Designing a nanobody against an archaeal pyrrolidone-carboxylate peptidase

Target sequence: MKVILLTGFEPFGGSHINPSIEACKPLDGKEYNGYKVKVVEIPLRFDEVRSRLIKAIEVTKPSAVLSTGQAGSSMIRLERVAINVADARIAYNCGKHPVDEPIVEGGPVAYFSNLPLRNMLAAIEEEKIPVAISNSAGTFGCNHIFYDLMHYLKESDLRVPGGFIHVPSLPEQVMKKKGPSMSLGQIVKALDTAVKIIAESL

Starting nanobody sequence: EVQLQESGGGLVQAGGSLRLSCAASGSTSGINLMGWYRQAPGKQREVVAVIDRDGIAAYVDSVKGRFTISRDNAKNTVYLQMNSLKPEDTAVYYCNVLIFGAKLRNEWGKGTLVTVSS

A model of the two together, with the target as the first chain:
Amino acid sequence: MKVILLTGFEPFGGSHINPSIEACKPLDGKEYNGYKVKVVEIPLRFDEVRSRLIKAIEVTKPSAVLSTGQAGSSMIRLERVAINVADARIAYNCGKHPVDEPIVEGGPVAYFSNLPLRNMLAAIEEEKIPVAISNSAGTFGCNHIFYDLMHYLKESDLRVPGGFIHVPSLPEQVMKKKGPSMSLGQIVKALDTAVKIIAESL
Amino acid sequence: EVQLQESGGGLVQAGGSLRLSCAASGSTSGINLMGWYRQAPGKQREVVAVIDRDGIAAYVDSVKGRFTISRDNAKNTVYLQMNSLKPEDTAVYYCNVLIFGAKLRNEWGKGTLVTVSS
Repeated sequence: MKVILLTGFEPFGGSHINPSIEACKPLDGKEYNGYKVKVVEIPLRFDEVRSRLIKAIEVTKPSAVLSTGQAGSSMIRLERVAINVADARIAYNCGKHPVDEPIVEGGPVAYFSNLPLRNMLAAIEEEKIPVAISNSAGTFGCNHIFYDLMHYLKESDLRVPGGFIHVPSLPEQVMKKKGPSMSLGQIVKALDTAVKIIAESL
Repeated sequence: EVQLQESGGGLVQAGGSLRLSCAASGSTSGINLMGWYRQAPGKQREVVAVIDRDGIAAYVDSVKGRFTISRDNAKNTVYLQMNSLKPEDTAVYYCNVLIFGAKLRNEWGKGTLVTVSS
């Protein structure tokens, strides 16, 4: 059966939960338009993200890839563009602290998602879930995996569409710090809807 | 430029074991992933196992628990320990290295034949 690869980040640091992987898990093994979802957890580490993503793609041989990560927003964010910049406010777990460095030396300055963003946007809006197309995924871990994904897909001649969705924090994560959040149920429904649209576009 | 030298293939009875080796030489500093792929007669080449620089491996389901990939970074060598071999494991096994740069490069070995008799 043909596969859609869906990735989320594992918990890291002092955190015991990451909404991106938690929202992906209920979709594992589901079928959409003849495609089966395979969920893979990716560590949020500079020196592991690239290799873990490539290993997942090589083992699952997907027809499309949707990566996800957490952002401090009240909306589902459909990311339009990954940029070739690593500019981290703090060092990664491996001790590396890139500042205005390229993710891929000599690579293109940017990649656009080639997922059907407008159809995804419309479908998620129909479910009454806050969603927007975002024009910046930042310059830290999430943008890093998004850029590595698109660079790998384009350079490997796989003709596999890929993209990135940022999901909000869960309410339990913002109880003390008072930030924006979205229920896990809404995040799962947004990803379910996104994957359905992706499968229909293949 | 990277050159790959494979060894360790051969004929083995079902239930037996083989160990494949592949040494990489040349411009090896950029190698991100090393792996083993196989191609049975009349079939497409498929992944068997891949391993990153830190030794973290991934396997296709059909070999999980029976095959172990490992790598020696000092020697730029990747190994595939194949245990509990089955006739359906019969294939030409190819070593692969991936170099992730401005251009993505895959380098392939010439292959080594593994035949598992019943």

The site on the peptidase spans a helix bearing R50, S51, R52, I54, K55, E58 and V59, a second helical stretch bearing D148, H151, Y152, E155 and S156, and a loop around V104. The nanobody meets it mainly through its three variable loops, CDR1, CDR2 and CDR3. Positions are numbered sequentially along each chain, not by an antibody convention. All structures, and all gains or losses in binding, are computed rather than measured.

Trial 1. Changing I to V at position 56, in CDR2, is predicted to be tolerated. The shorter valine gives up packing against target R52 but keeps the backbone hydrogen bond to K55, suggesting that this packing contributes little. With no clear gain, the starting design stands.

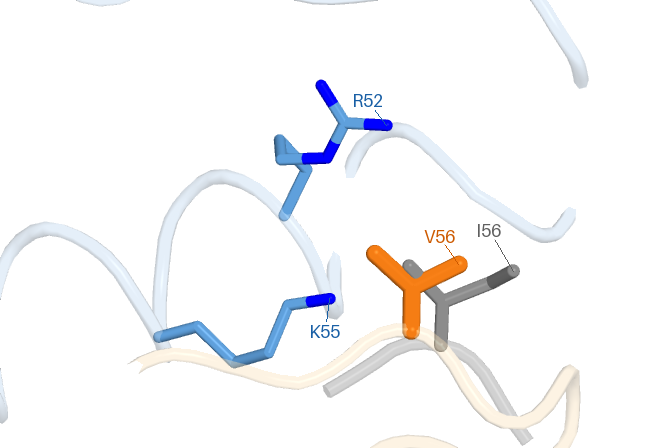
I to V at position 56 near target R52 and K55, with the old side chain gray, the new one orange and target residues blue. Only one of the repeated predictions is pictured each time, with dashes for its possible hydrogen bonds; the text follows the consensus of the predictions, so the two can differ.

Trial 2. L to G at position 33, in CDR1, is predicted to weaken binding greatly. The leucine rests on target I54 and K55, whereas the variant has no reliable bound arrangement. Glycine probably leaves that surface uncovered and may loosen the loop. Leucine stays.

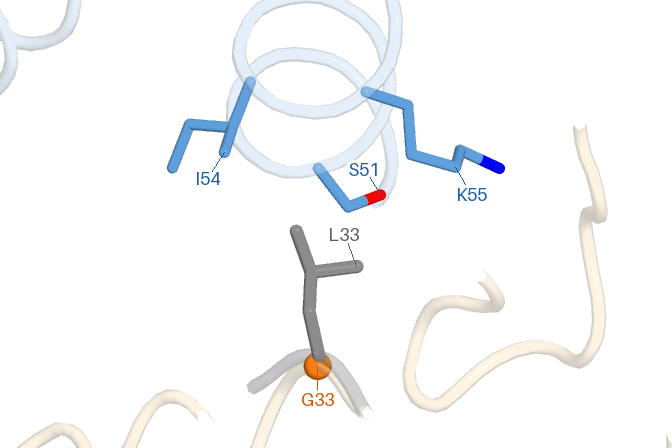
L to G at position 33, overlaid on the earlier pose, with target S51, I54 and K55.

Trial 3. With V to A at position 50, in CDR2, predicted binding is sharply reduced. Valine lies against target K55, and the alanine variant cannot be placed with confidence. Lost packing may contribute, but one contact does not readily explain so large an effect. The change is discarded.

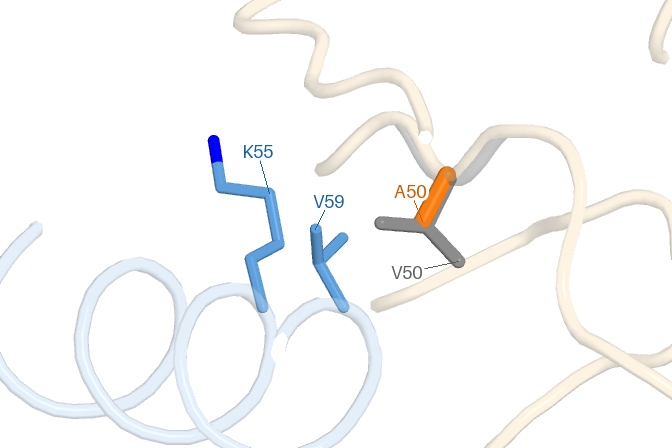
V to A at position 50, overlaid on the earlier pose, with target K55 and V59.

Trial 4. A to Y at position 58 in CDR2 and K to R at position 103 in CDR3 are together predicted to be very damaging. Beforehand, A58 sits against target K55 and K103 only grazes target E155; afterwards, the pose is uncertain. Crowding by the tyrosine ring is a plausible cause, although the pair cannot be separated. Neither is kept.

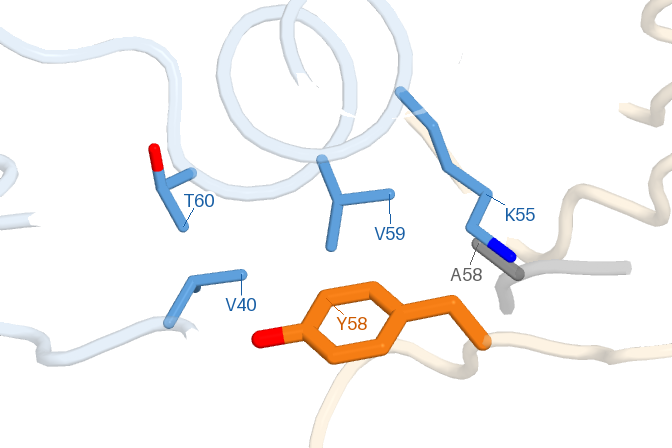
A to Y at position 58, with target K55, V59 and T60.

Trial 5. For A to Q at position 102, in CDR3, the predicted effect is strongly negative. Alanine fits against G106 in the target's loop, while glutamine yields no dependable complex. A close approach to the backbone may leave little room for a long side chain, so alanine remains.

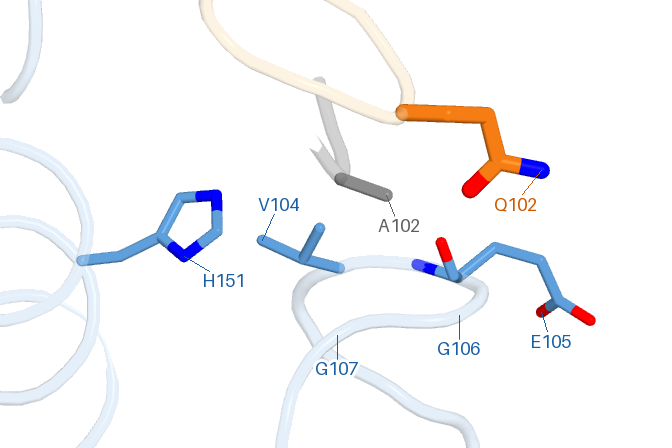
A to Q at position 102, with target residues V104 to G107 and H151.

Trial 6. Combining D to N at position 52 in CDR2 with F to N at position 100 in CDR3 is predicted to impair binding severely. The aspartate hydrogen-bonds to target S51 and forms a salt bridge with K55. The phenylalanine nestles among target R50, I54, V104, D148, H151 and Y152. Removing both a charge and a large ring leaves no credible pose, and either loss could be responsible. Both changes are dropped.

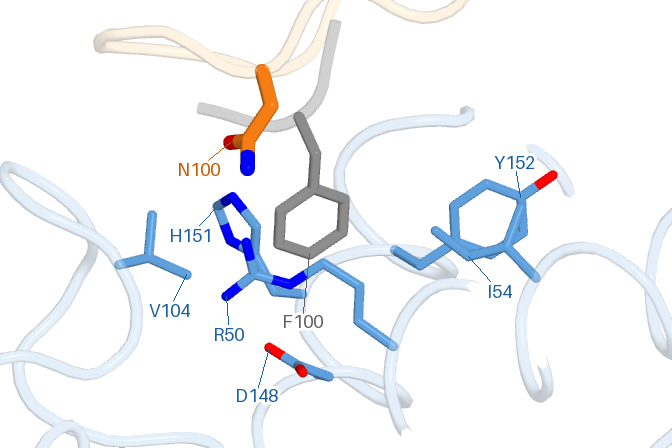
F to N at position 100, overlaid on the earlier pose, with target R50, I54, V104, D148, H151 and Y152.

Trial 7. D to N at position 52 alone is predicted to weaken binding greatly. Again the pose is unresolved. Asparagine has a similar shape and can hydrogen-bond, but cannot form the salt bridge to target K55, so the charge appears to be what matters. Aspartate stays. This loss could account for trial 6, leaving the effect of N100 unknown.

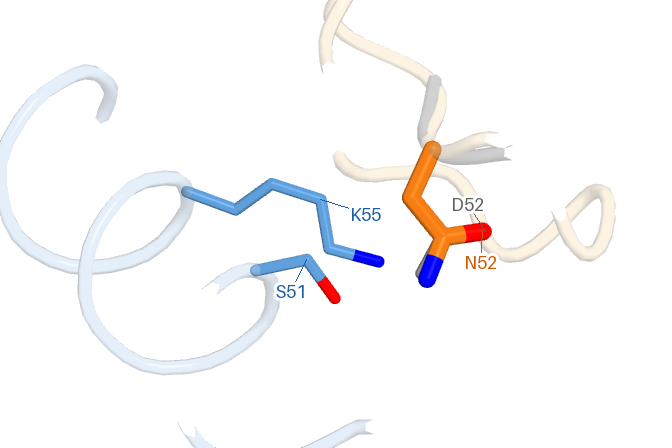
D to N at position 52, overlaid on the earlier pose, with target S51 and K55.

Trial 8. N to T at position 32, in CDR1, is predicted to improve binding. Asparagine only brushes target R50, whereas threonine packs against both R50 and S51. Its compact, branched side chain seems to fit the helix surface more closely. This becomes the best design so far.

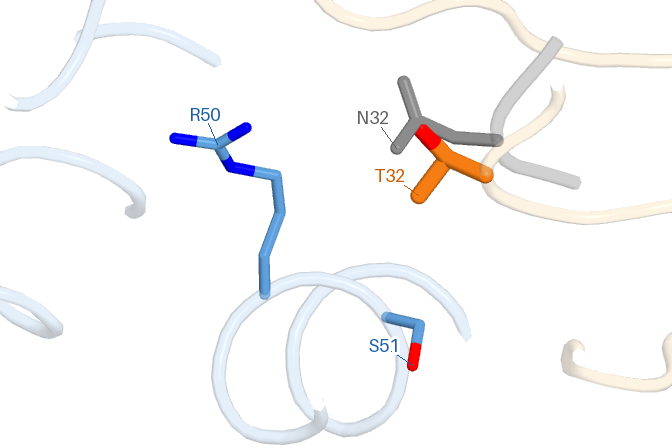
N to T at position 32, with target R50 and S51.

Trial 9. With Y to M at position 59 in CDR2 and L to Q at position 104 in CDR3, predicted binding is much reduced. The tyrosine hardly reaches target V59, but the leucine lies across target Y152, E155 and S156. The variant has no trustworthy pose. Losing the leucine's nonpolar packing is the likelier cause, though it is not isolated, and the pair is set aside.

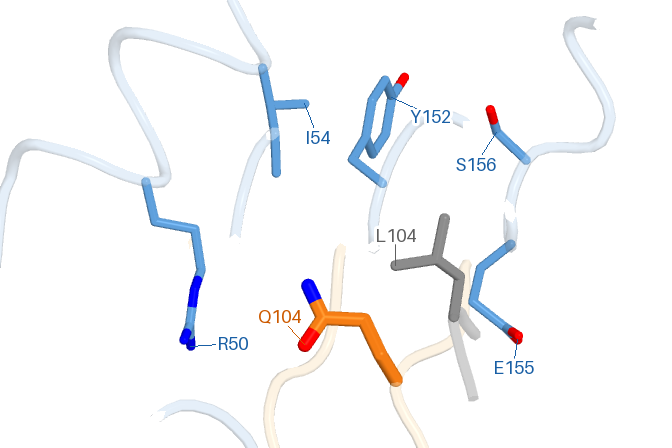
L to Q at position 104, overlaid on the earlier pose, with target Y152, E155 and S156.

Trial 10. L to K at position 104 is predicted to be highly damaging. Lysine might in principle pair with target E155, yet no convincing complex emerges. As with glutamine, a flexible side chain with a polar tip seems a poor substitute for leucine against target Y152. Leucine is retained.

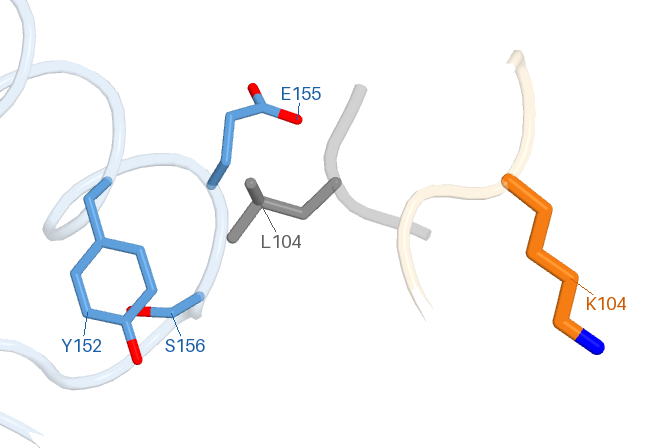
L to K at position 104, overlaid on the earlier pose, with target Y152, E155 and S156.

Trial 11. Y to L at position 59 leaves predicted binding essentially unchanged. Both residues make only glancing contact with target V59. This apparent indifference supports position 104 as the source of the loss in trial 9, although methionine itself is not tried alone. Tyrosine stays.

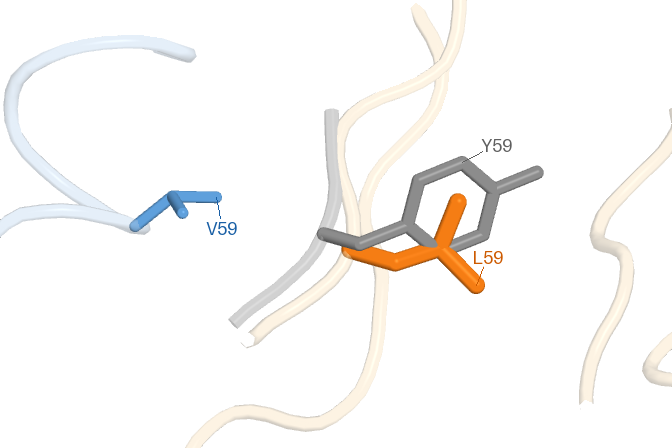
Y to L at position 59, with target V59.

Trial 12. The predicted effect of D to R at position 52 is strongly negative. In the best design so far, the aspartate forms salt bridges with target R52 and K55. Arginine would bring bulk and positive charge to these basic residues, and the variant finds no reliable pose. As in trial 7, the acid appears necessary and is kept.

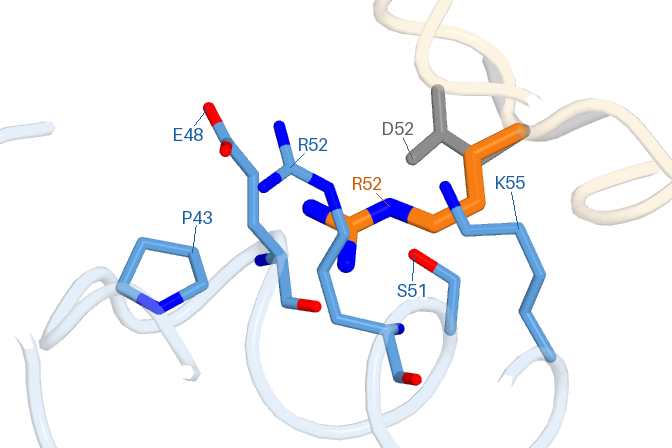
D to R at position 52, overlaid on the earlier pose, with target E48, S51, R52 and K55.

Trial 13. A to D at position 58 is predicted to strengthen binding. Aspartate preserves alanine's packing on target K55 and V59 and adds a salt bridge to K55, the likely source of the gain. Elsewhere, binder L33 replaces T32 in packing on target S51, and binder D52 loses its bridge to target R52. D58 joins T32 in the best design so far.

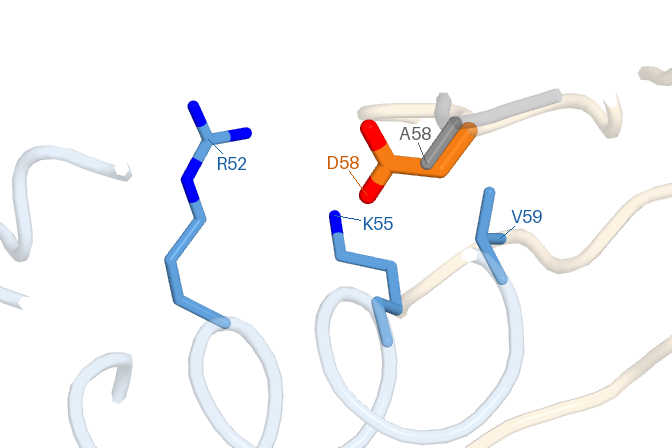
A to D at position 58, with target R52, K55 and V59.

Trial 14. D to L at position 58 is predicted to impair binding greatly. Leucine still packs against target K55 and V59, but the salt bridge is gone. Together with the alanine and tyrosine variants, this suggests that a short acid serves better here than nonpolar bulk. D58 remains.

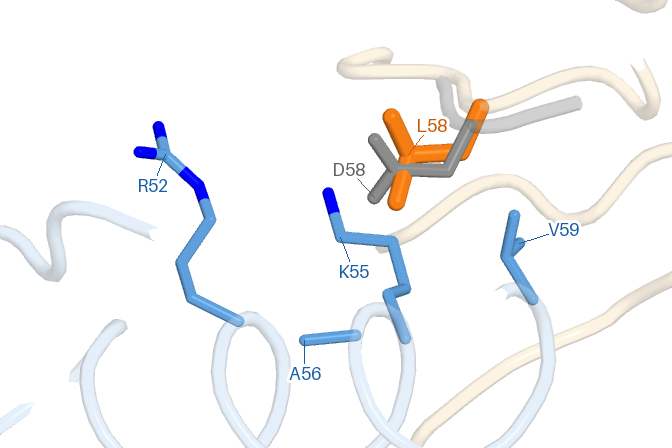
D to L at position 58, with target R52, K55, A56 and V59.

Trial 15. F to W at position 100, K to R at position 103 and N to R at position 106, all in CDR3, are jointly predicted to be advantageous. Tryptophan occupies the same pocket as phenylalanine with a larger ring. R103 turns a marginal contact into a salt bridge with target E155. R106, where asparagine had no lasting contact, forms a salt bridge with target E58 and a hydrogen bond to Y152. Meanwhile, binder L33 loses packing on target S51 and I54, and binder D52 on K55. No single change can be credited, but the presence of R103 points to tyrosine as the problem in trial 4. All three are carried forward.

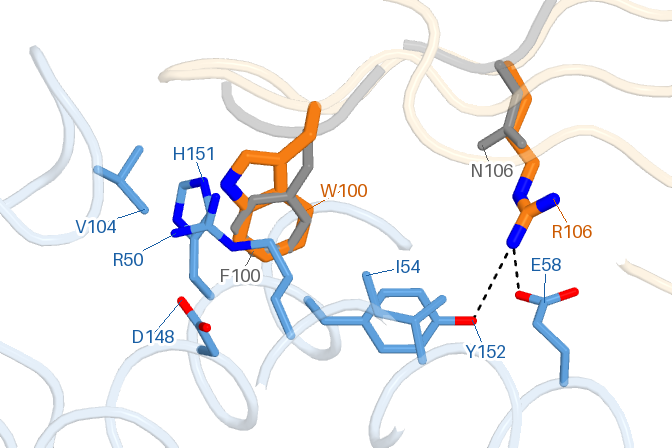
F to W at position 100 and N to R at position 106, with target R50, I54, E58, V104, D148, H151 and Y152.

Trial 16. With L to V at position 33 and V to G at position 50, predicted binding is improved. V33 packs on target S51, I54 and K55, where leucine now reached only K55, while G50 trades valine's packing for faint contact with K55 and V59. Binder T32 gains a backbone hydrogen bond to target S51, binder V47 and D52 gain packing on target K61 and R52 respectively, and binder L98 leaves target I54. The two smaller residues may let the nanobody settle differently. Given trial 3, shrinking position 50 is not helpful in every context, and the contacts do not explain the difference. Both changes are kept.

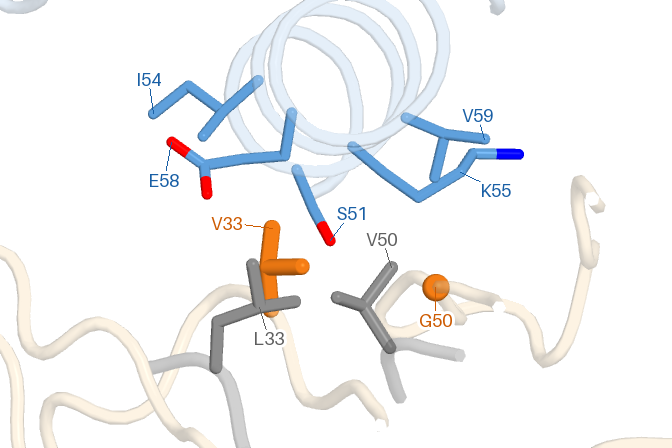
L to V at position 33 and V to G at position 50, with target S51, I54, K55, E58 and V59.

Trial 17. R to N at position 53 in CDR2, with W to H at position 100 and A to M at position 102 in CDR3, is predicted to weaken binding greatly. Beforehand, R53 contacts target S51, W100 fills its pocket, and A102 touches target G106 while its backbone hydrogen-bonds to H151. The variant's pose is uncertain. Histidine may underfill the pocket and methionine may crowd the loop, echoing trial 5, but the causes cannot be separated. None is adopted.

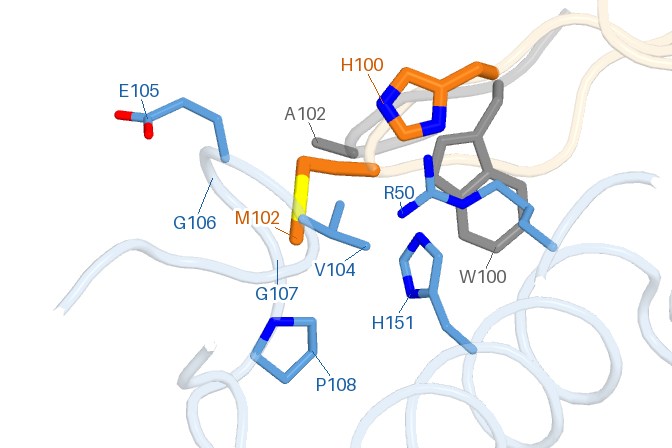
W to H at position 100 and A to M at position 102, overlaid on the earlier pose, with target R50, V104, G106 and H151.

The best design overall comes from trial 16 and carries T32, V33, G50, D58, W100, R103 and R106. Its modelled interface is confident, and its predicted binding is much stronger than at the start.

Final sequence: EVQLQESGGGLVQAGGSLRLSCAASGSTSGITVMGWYRQAPGKQREVVAGIDRDGIADYVDSVKGRFTISRDNAKNTVYLQMNSLKPEDTAVYYCNVLIWGARLRREWGKGTLVTVSS

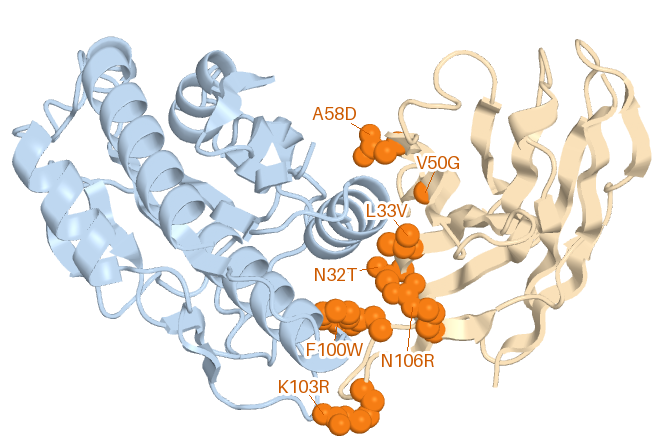
The final complex, with the target pale blue, the binder pale orange and side chains that differ from the start as orange spheres.

Against this target, the predictions favor short acidic side chains at binder positions 52 and 58 to engage target K55 and, from position 52, R52. In CDR1 they favor threonine at 32 and a branched nonpolar residue at 33, close to the same helix. In CDR3 they favor a large aromatic at 100 for the pocket between target I54 and Y152, alanine at 102 beside the target loop, and leucine at 104 against Y152. Arginines at 103 and 106 complement target E155 and E58, though their support comes only in combination with W100, as that for G50 comes only with V33. Binder positions 56 and 59 tolerate the nonpolar changes tried singly. The predictions argue against removing or reversing the charge at 52, nonpolar bulk at 58, glycine at 33, long side chains at 102 and polar replacements at 104.